Replacements in an antibody Fv modelled against an Oligoflexus response regulator

The target was a response regulator from Oligoflexus sp., possibly a single domain of it: MGRILAVDDSEVILAELQTILKKDGHEVFVAPNGAAGVAMAQQVAPLDVIITDFNMPEMNGVELTQAIKKDSRFSQTSIVMLTTENSTELRKQGLDAGVRVWIVKPVHGESLCKVIGKLLKPKAA

The starting Fv, numbered sequentially along each chain, was: VH: QVQLVQSGAEVKKPGSSVKVSCKASGYTSIFRYIHWVRQAPGQGLEWIGYIQLDWGYVEYNQNFKDKATITADESTNTAYMELSSLRSEDTAFYFCARSDDGFGYWGQGTTVTVSS VL: DIQLTQSPSSLSASVGDRVTMSCKSSQSLLTSYLNRNYLAWYQQKPGKAPKLLIYWADKLESGVPSRFSGSGSGTDFTLTISSLQPEDIATYYCHQRRGGHTFGGGTKLEIK

In silico complex, binder last:
């Protein structure tokens, strides 16, 4: 069971992610853009995972990741990029900002849930 | 140097299964992706699916989701593809490939022959 | 699903000729953020794995001869060999990675 925030400017994608992740037993929060994502994260902390789109107006998914990772409350929060973008240039920007997983749309729900489960299992330091 | 080495040729009877391996040496890039591609004799290329080695995320071509199961052992940088309920039409070359901004590195191919 | 249609299915030309072949996509392969087309071209010789020639529709892969070039955007793409060489005998495939993965049916190139 994890606390998960999904950020995407598509209402259809947010609804799909809620269905998939709630069925897998997670508490799910949603936001329609990067700024709302940051605000929601602050409101509902702590979070285990943030799933974010890349292509969002004003604050893209990498910028969202950077904003989240400046806040020590989210130092252990795993960032998952879920996007149509699949270039090595953008994947490197994501990695440098703190993205741990890069998934290219369309999403496969069973595979996403397996990845989430793996991210929720902390490794001993 | 990146190198993808696949397991050897297989001859199988209809109804059986086969598991093909693809070991990716020197693949130290960010977000490691291994794809599987089929080529029936005299035919074109068909994408089967991929696995992200680091986290085990798998995506399938809809035409293969009931035929193929893709797995990985991230500790050995090895992807596997299992084909179930083999039929003669599954006779093909099976390639693995590394995905960056294109499929720049390919395995040597594995021939799977299904004959009664 | 994004379909790719290659034409012609086979092509015969002489050494030194300029050769072109087409790949048409059922949907645009252009992304708005990076302004790039997720289209690649491969050369495949019999019994061998495909070899990447072109990615992003027009970028030449390292080590590929400069006589190969790619062009086009959106739904219509072209692979060009400016001066055909004997070693260019192969089947050529286009490949999209904009949504899922699809290969074209191939263009078989032969020397007269």
């Amino acid at each position: 069971m994890g606390r998960i925030l999904a950020v995407d400017d598509s209402e259809v994608i947010l609804a799909e992610l809620q269905t998939i992740l709630k069925k897998d037993g997670h508490e799910v929060f949603v936001a329609p853009n990067g700024a709302a994502g940051v605000a929601m994260a602050q409101q509902v902390a702590p979070l285990d995972v943030i799933i974010t789109d890349f292509n969002m107006p004003e604050m893209n998914g990498v910028e969202l990741t950077q904003a989240i990772k400046k806040d020590s409350r989210f130092s252990q929060t795993s960032i998952v990029m879920l996007t149509t973008e699949n270039s090595t240039e953008l994947r490197k920007q994501g990695l440098d900002a703190g993205v741990r997983v890069w998934i290219v749309k369309p999403v496969h729900g069973e595979s996403l849930c397996k990845v989430i489960g793996k991210l929720l299992k902390p490794k001993a330091a | 140097q990146v190198q993808l080495v696949q397991s050897g040729a297989e001859v199988k009877k209809p109804g059986s299964s086969v598991k093909v391996s693809c070991k990716a040496s020197g693949y130290t890039s960010i977000f490691r992706y291994i794809h599987w591609v089929r080529q029936a004799p005299g035919q074109g290329l068909e994408w089967i699916g991929y696995i992200q080695l680091d986290w085990g995320y798998v995506e399938y071509n809809q035409n293969f989701k009931d035929k193929a199961t893709i797995t990985a052992d991230e500790s050995t940088n090895t992807a596997y593809m299992e084909l179930s309920s083999l039929r003669s039409e599954d006779t093909a070359f099976y390639f693995c490939a590394r995905s960056d901004d294109g499929f720049g590195y390919w395995g040597q191919g594995t021939t799977v022959t299904v004959s009664s | 699903d994004i379909q790719l249609t290659q034409s012609p299915s086979s092509l015969s030309a002489s050494v030194g000729d300029r050769v072109t072949m087409s790949c048409k996509s059922s949907q645009s392969l252009l992304t708005s953020y990076l302004n790039r087309n997720y289209l690649a071209w491969y050369q495949q010789k019999p019994g061998k794995a495909p070899k990447l020639l072109i990615y992003w529709a027009d970028k030449l892969e390292s080590g590929v001869p400069s006589r190969f070039s790619g062009s086009g955007s959106g739904t219509d793409f072209t692979l060009t060999i400016s001066s055909l060489q004997p070693e260019d005998i192969a089947t050529y495939y286009c490949h999209q990675r904009r949504g899922g993965h699809t290969f074209g049916g191939g263009t078989k190139l032969e020397i007269k």

All structures and effects on binding described here came from prediction, and none was measured.

The first candidate combined VL Y33→F with VL R98→K and was classified as reducing predicted affinity. VL Y33 had rested against target F54 and L90, whereas phenylalanine reached only F54, and lysine lost the arginine's marginal contact with target T84. Either loss could have been responsible, and the starting Fv remained the working design.

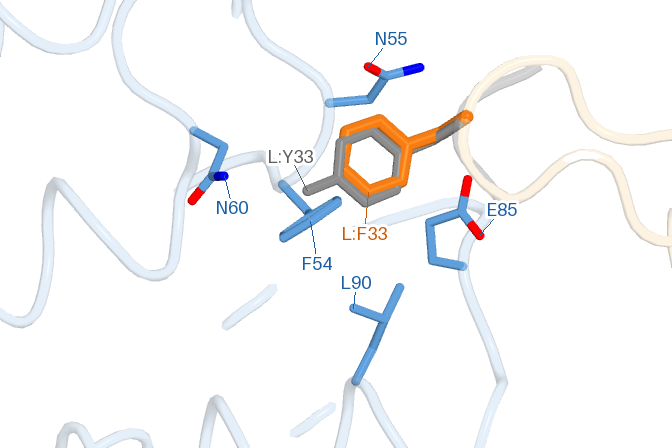
VL Y33→F is shown with target F54, N55, N60, E85 and L90, with the old side chain in gray, the new one in orange and target residues in blue. Throughout, dashed lines are the polar contacts of just the one model drawn; the text goes by what most predictions agree on, which may be fewer bonds.

Once VH F31→N and VL R98→L were introduced, the Fv became a far weaker predicted binder. VH F31 had lain against target R91, L95 and V99 through W102. A small polar amide would cover this largely nonpolar patch poorly, but no reliable complex emerged, so the two replacements could not be judged separately.

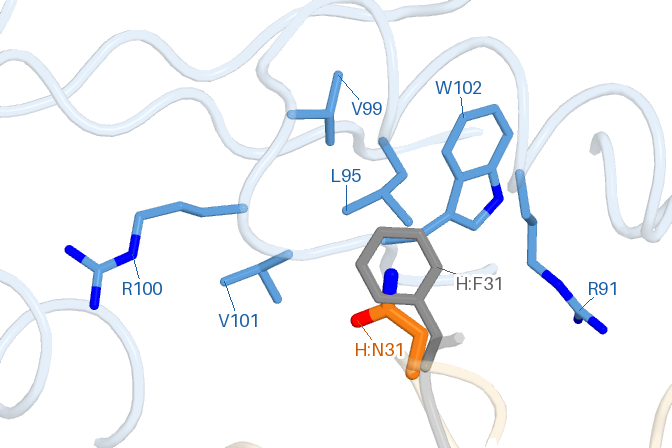
VH F31→N is shown with target R91, L95, V99, R100, V101 and W102.

Pairing VH W55→F with VH V58→I had essentially no computed effect and was not adopted. Phenylalanine lost the hydrogen bond to the target R100 backbone but still covered R100, V101, V115, K118 and L119, suggesting that aromatic bulk mattered more than that bond. VH 58 bonded to target S111 through its backbone, which isoleucine preserved.

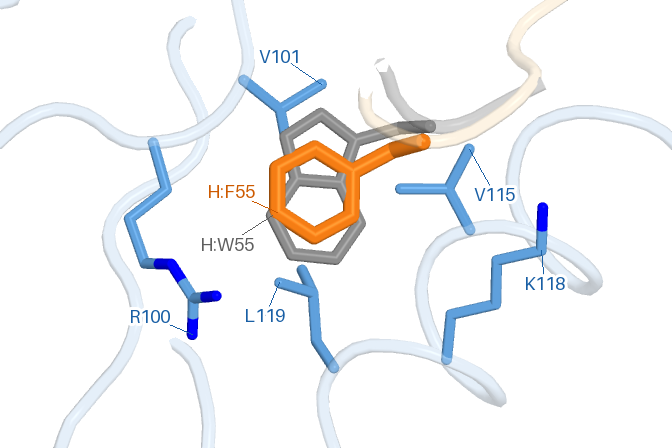
VH W55→F is shown with target R100, V101, V115, K118 and L119.

The predicted effect of VL L34→R, in CDR-L1, was favorable. Arginine exchanged packing on target L90 for a salt bridge with E89, while neighboring VL Y33 gained packing and a backbone hydrogen bond with E85. A positive charge plausibly suited this acidic stretch, and the candidate became the working design.

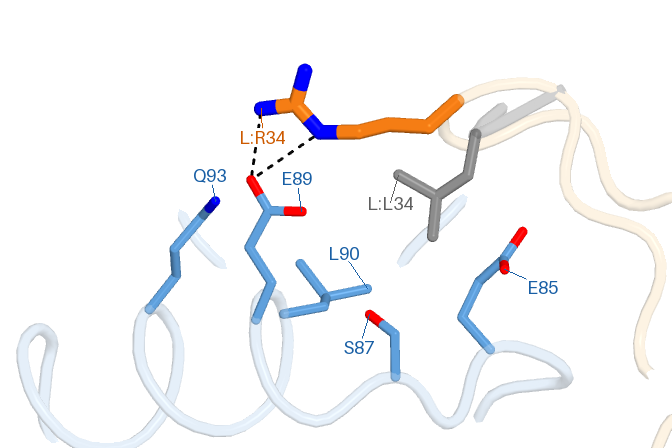
VL L34→R is shown with target E85, S87, E89, L90 and Q93.

The next candidate, VL T31→S with the reversion VL R34→L, was classified as enhancing predicted affinity and became the working design. Leucine returned to target L90, and the contacts gained with arginine disappeared. Serine kept the threonine's hydrogen bond to target E85, while VL W56 now met S87 and VL R98 bonded to the T84 backbone. As the only remaining difference from the start, serine accounted for the net gain, perhaps because losing a methyl group let nearby loops settle closer.

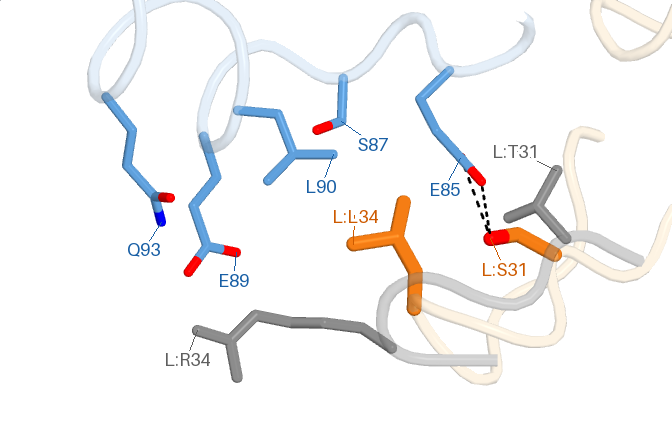
VL R34→L and VL T31→S are shown with target E85, S87, E89, L90 and Q93.

With VH F31→Y, the Fv was predicted to bind neither more tightly nor more weakly, and the replacement was set aside. Tyrosine covered the same patch and added a hydrogen bond to the target V99 backbone, which may only have repaid the cost of removing its hydroxyl from water.

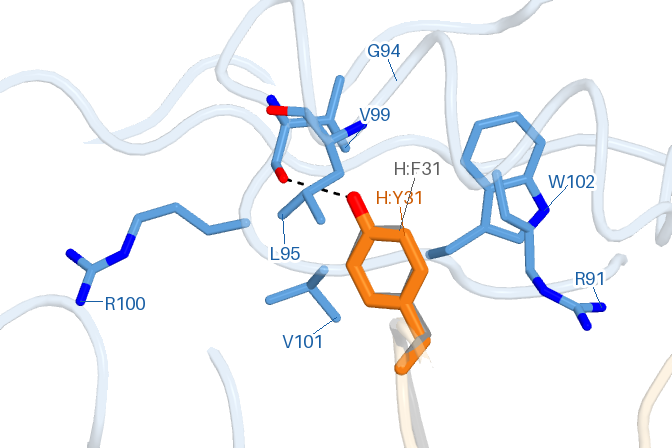
VH F31→Y is shown with target R91, G94, L95, V99, R100, V101 and W102.

VH W55→T together with VL S32→P was strongly unfavorable in the prediction. Threonine retained only target V101 from the tryptophan's broad footprint. VH F31 also lost V101, and VH Y57 lost its bond to the target H108 backbone. Removing the ring was the likelier cause, although proline, which like serine made no lasting contact, could have distorted CDR-L1.

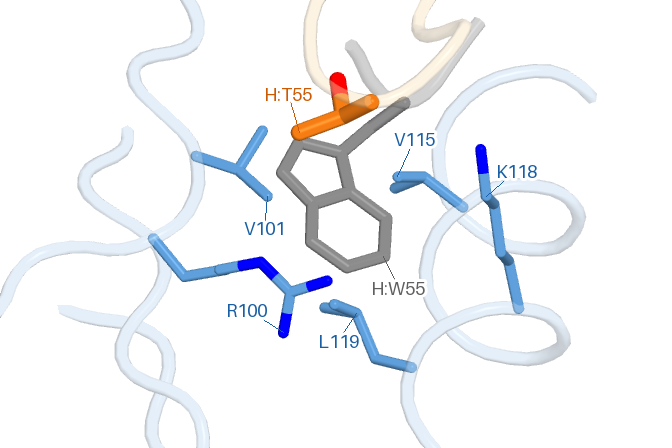
VH W55→T is shown with target R100, V101, V115, K118 and L119.

The computed effect of VL L34→I with VL R98→N was unfavorable. Isoleucine still met target L90, but the short, neutral asparagine lost both the arginine's bond to the T84 backbone and its salt bridge with E85. VL Y33 traded target L90 for N55, and VL W56 left S87. The lost polar contacts offered one explanation, though isoleucine could also have contributed.

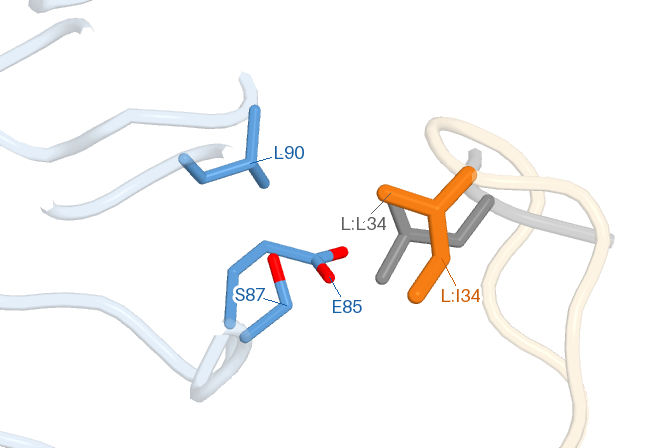
VL L34→I is shown with target E85, S87 and L90.

VL G99→N, in CDR-L3, was classified as neutral for predicted affinity and was not retained. Glycine had no persistent contact and asparagine only grazed target P106, apparently too little to matter.

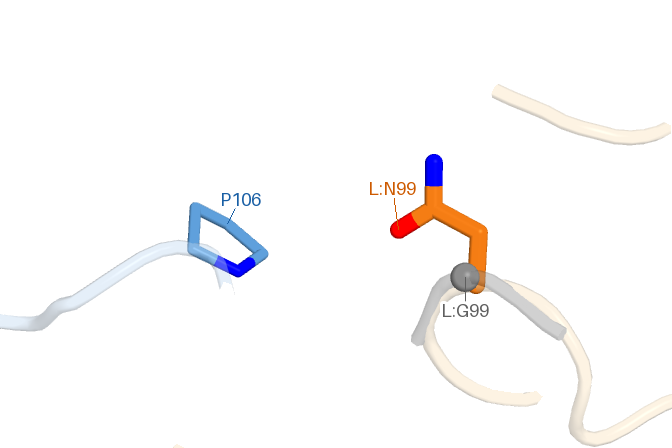
VL G99→N is shown with target P106.

Introducing VL Y33→S left predicted binding about as it was, and tyrosine was kept. Serine gave up packing on target F54 and L90 but formed a hydrogen bond with E85, which may have compensated.

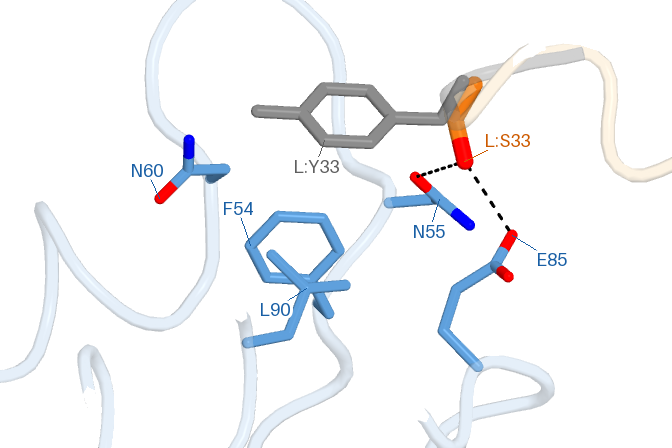
VL Y33→S is shown with target F54, N55, N60, E85 and L90.

VH I30→F combined with VL L34→F was predicted to be unfavorable. VH I30 had packed against target R91, K92 and L95 along a helix, whereas phenylalanine touched only L95. VL F34 added target E85 to its L90 contact, but VL Y33 lost L90. Either rigid ring may have fitted less well than the aliphatic side chain it replaced.

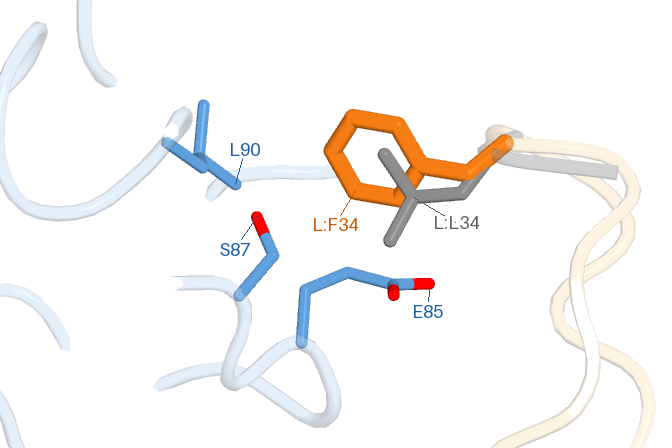
VL L34→F is shown with target E85, S87 and L90.

For VH F31→Y with VH Y33→E, the modelled effect was favorable, and both entered the working design. VH Y33 had packed on target R91 and bonded to the W102 backbone; glutamate instead formed a salt bridge with R91, and VH Q52 took up the W102 bond. VH Y31 left the phenylalanine's patch to lie against target N86, S87, T88 and R91, bonding to the backbones of the first two. Because tyrosine alone had been neutral, the gain appeared to require the glutamate, through its charge, the accompanying rearrangement or both.

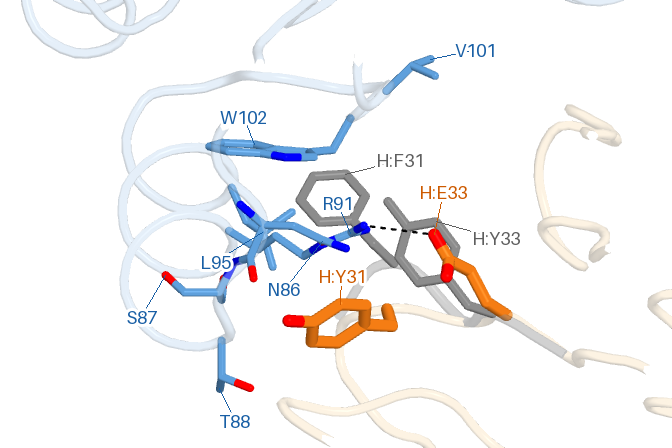
VH F31→Y and VH Y33→E are shown with target N86, S87, T88, R91, L95, V101 and W102.

Tested in this new background, VL Y33→S was classified as neutral for predicted affinity and was not carried forward. It again exchanged packing on target F54 and L90 for a hydrogen bond with E85, indicating that the ring was dispensable.

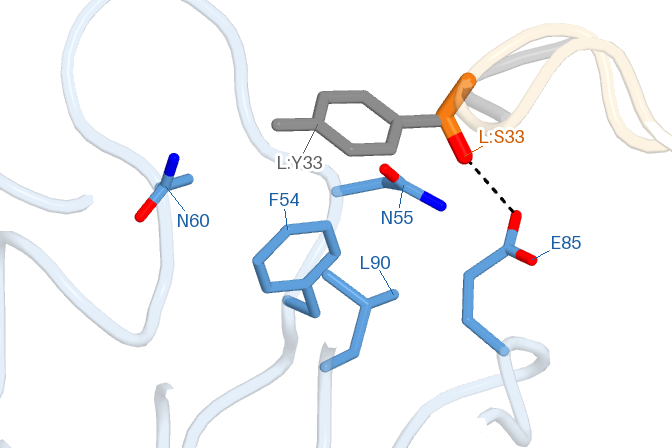
VL Y33→S is shown with target F54, N55, N60, E85 and L90.

Once VH Y31→P and VL Y33→Q were introduced, the Fv became a weaker predicted binder. Proline lost all the tyrosine's contacts, and VH I30 lost target R91. Glutamine still reached target F54 and L90 and added E85, so the damage more probably arose in CDR-H1.

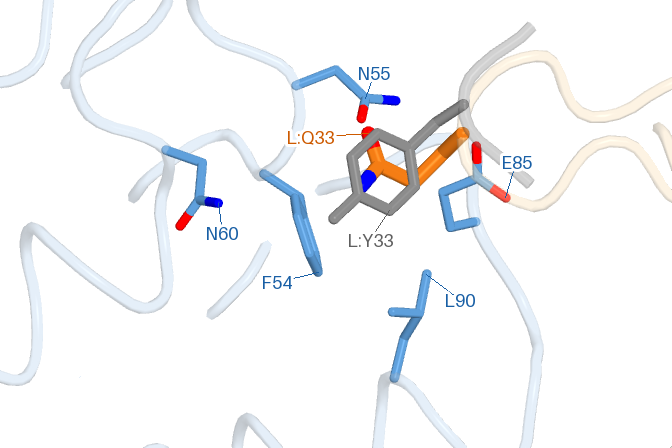
VL Y33→Q is shown with target F54, N55, N60, E85 and L90.

VL L34→K with VL W56→E had no clear computed effect, and neither was kept. Lysine traded target L90 for a salt bridge with E89, as arginine had, while glutamate barely reached S87, where tryptophan had packed. VH D54 and W55 gained contacts with target K123, and VH Y57 gained V101 but lost its H108 bond. These gains and losses may have cancelled.

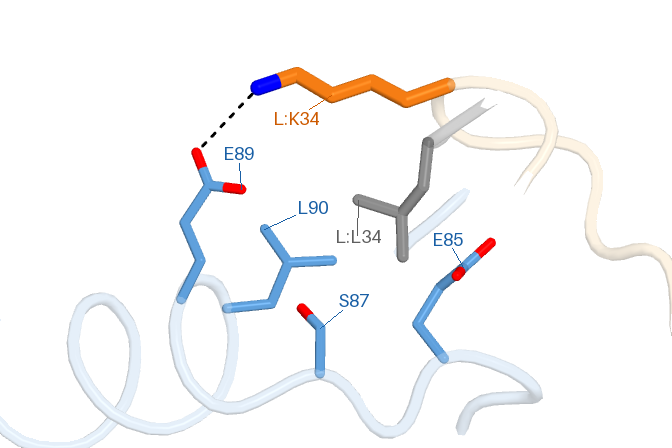
VL L34→K is shown with target E85, S87, E89 and L90.

The predicted effect of VH I30→F with VL L34→V was unfavorable. Phenylalanine kept the contacts with target T88, R91, K92 and L95, valine stayed on L90, and VH Y31 gained V101, so the contacts did not explain the decline.

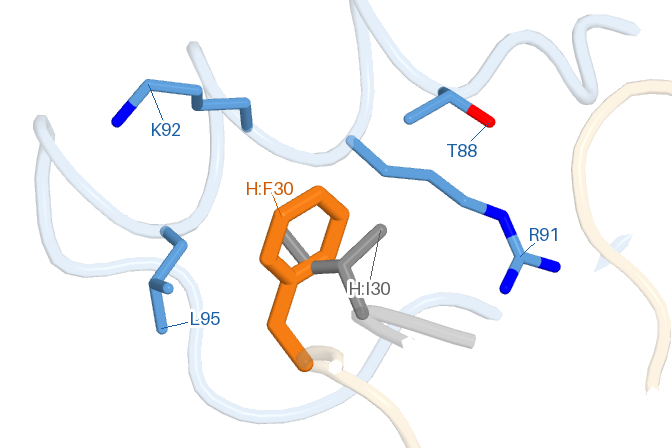
VH I30→F is shown with target T88, R91, K92 and L95.

The best design overall therefore carried VH F31→Y, VH Y33→E and VL T31→S. It had a confidently modelled interface and was predicted to bind far better than the start: VH: QVQLVQSGAEVKKPGSSVKVSCKASGYTSIYREIHWVRQAPGQGLEWIGYIQLDWGYVEYNQNFKDKATITADESTNTAYMELSSLRSEDTAFYFCARSDDGFGYWGQGTTVTVSS VL: DIQLTQSPSSLSASVGDRVTMSCKSSQSLLSSYLNRNYLAWYQQKPGKAPKLLIYWADKLESGVPSRFSGSGSGTDFTLTISSLQPEDIATYYCHQRRGGHTFGGGTKLEIK

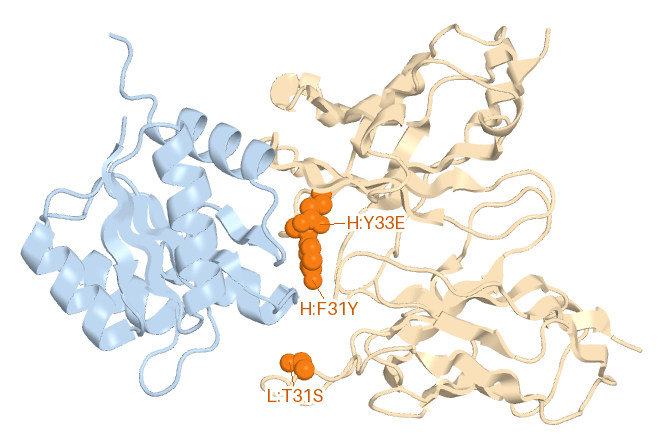
The whole final complex is shown with the target in pale blue, the Fv in pale orange and the side chains that differ from the start as orange spheres.

Taken together, the predictions favored an aromatic ring at VH 55 over target V101, V115 and L119, supported by VH Y57 near I103 and L112. They favored glutamate at VH 33 against target R91, with tyrosine at VH 31 along N86 to T88. Around target T84 and E85, they favored serine at VL 31 and retention of arginine at VL 98. VL 34 accommodated either leucine on target L90 or a long basic side chain near E89, while VL 33 tolerated serine.

The predictions argued against threonine at VH 55, asparagine or proline at VH 31, phenylalanine for VH I30, replacement of VL R98, proline at VL 32, and isoleucine, valine or phenylalanine at VL 34. Each was tested only alongside another replacement, so these cautions remained provisional.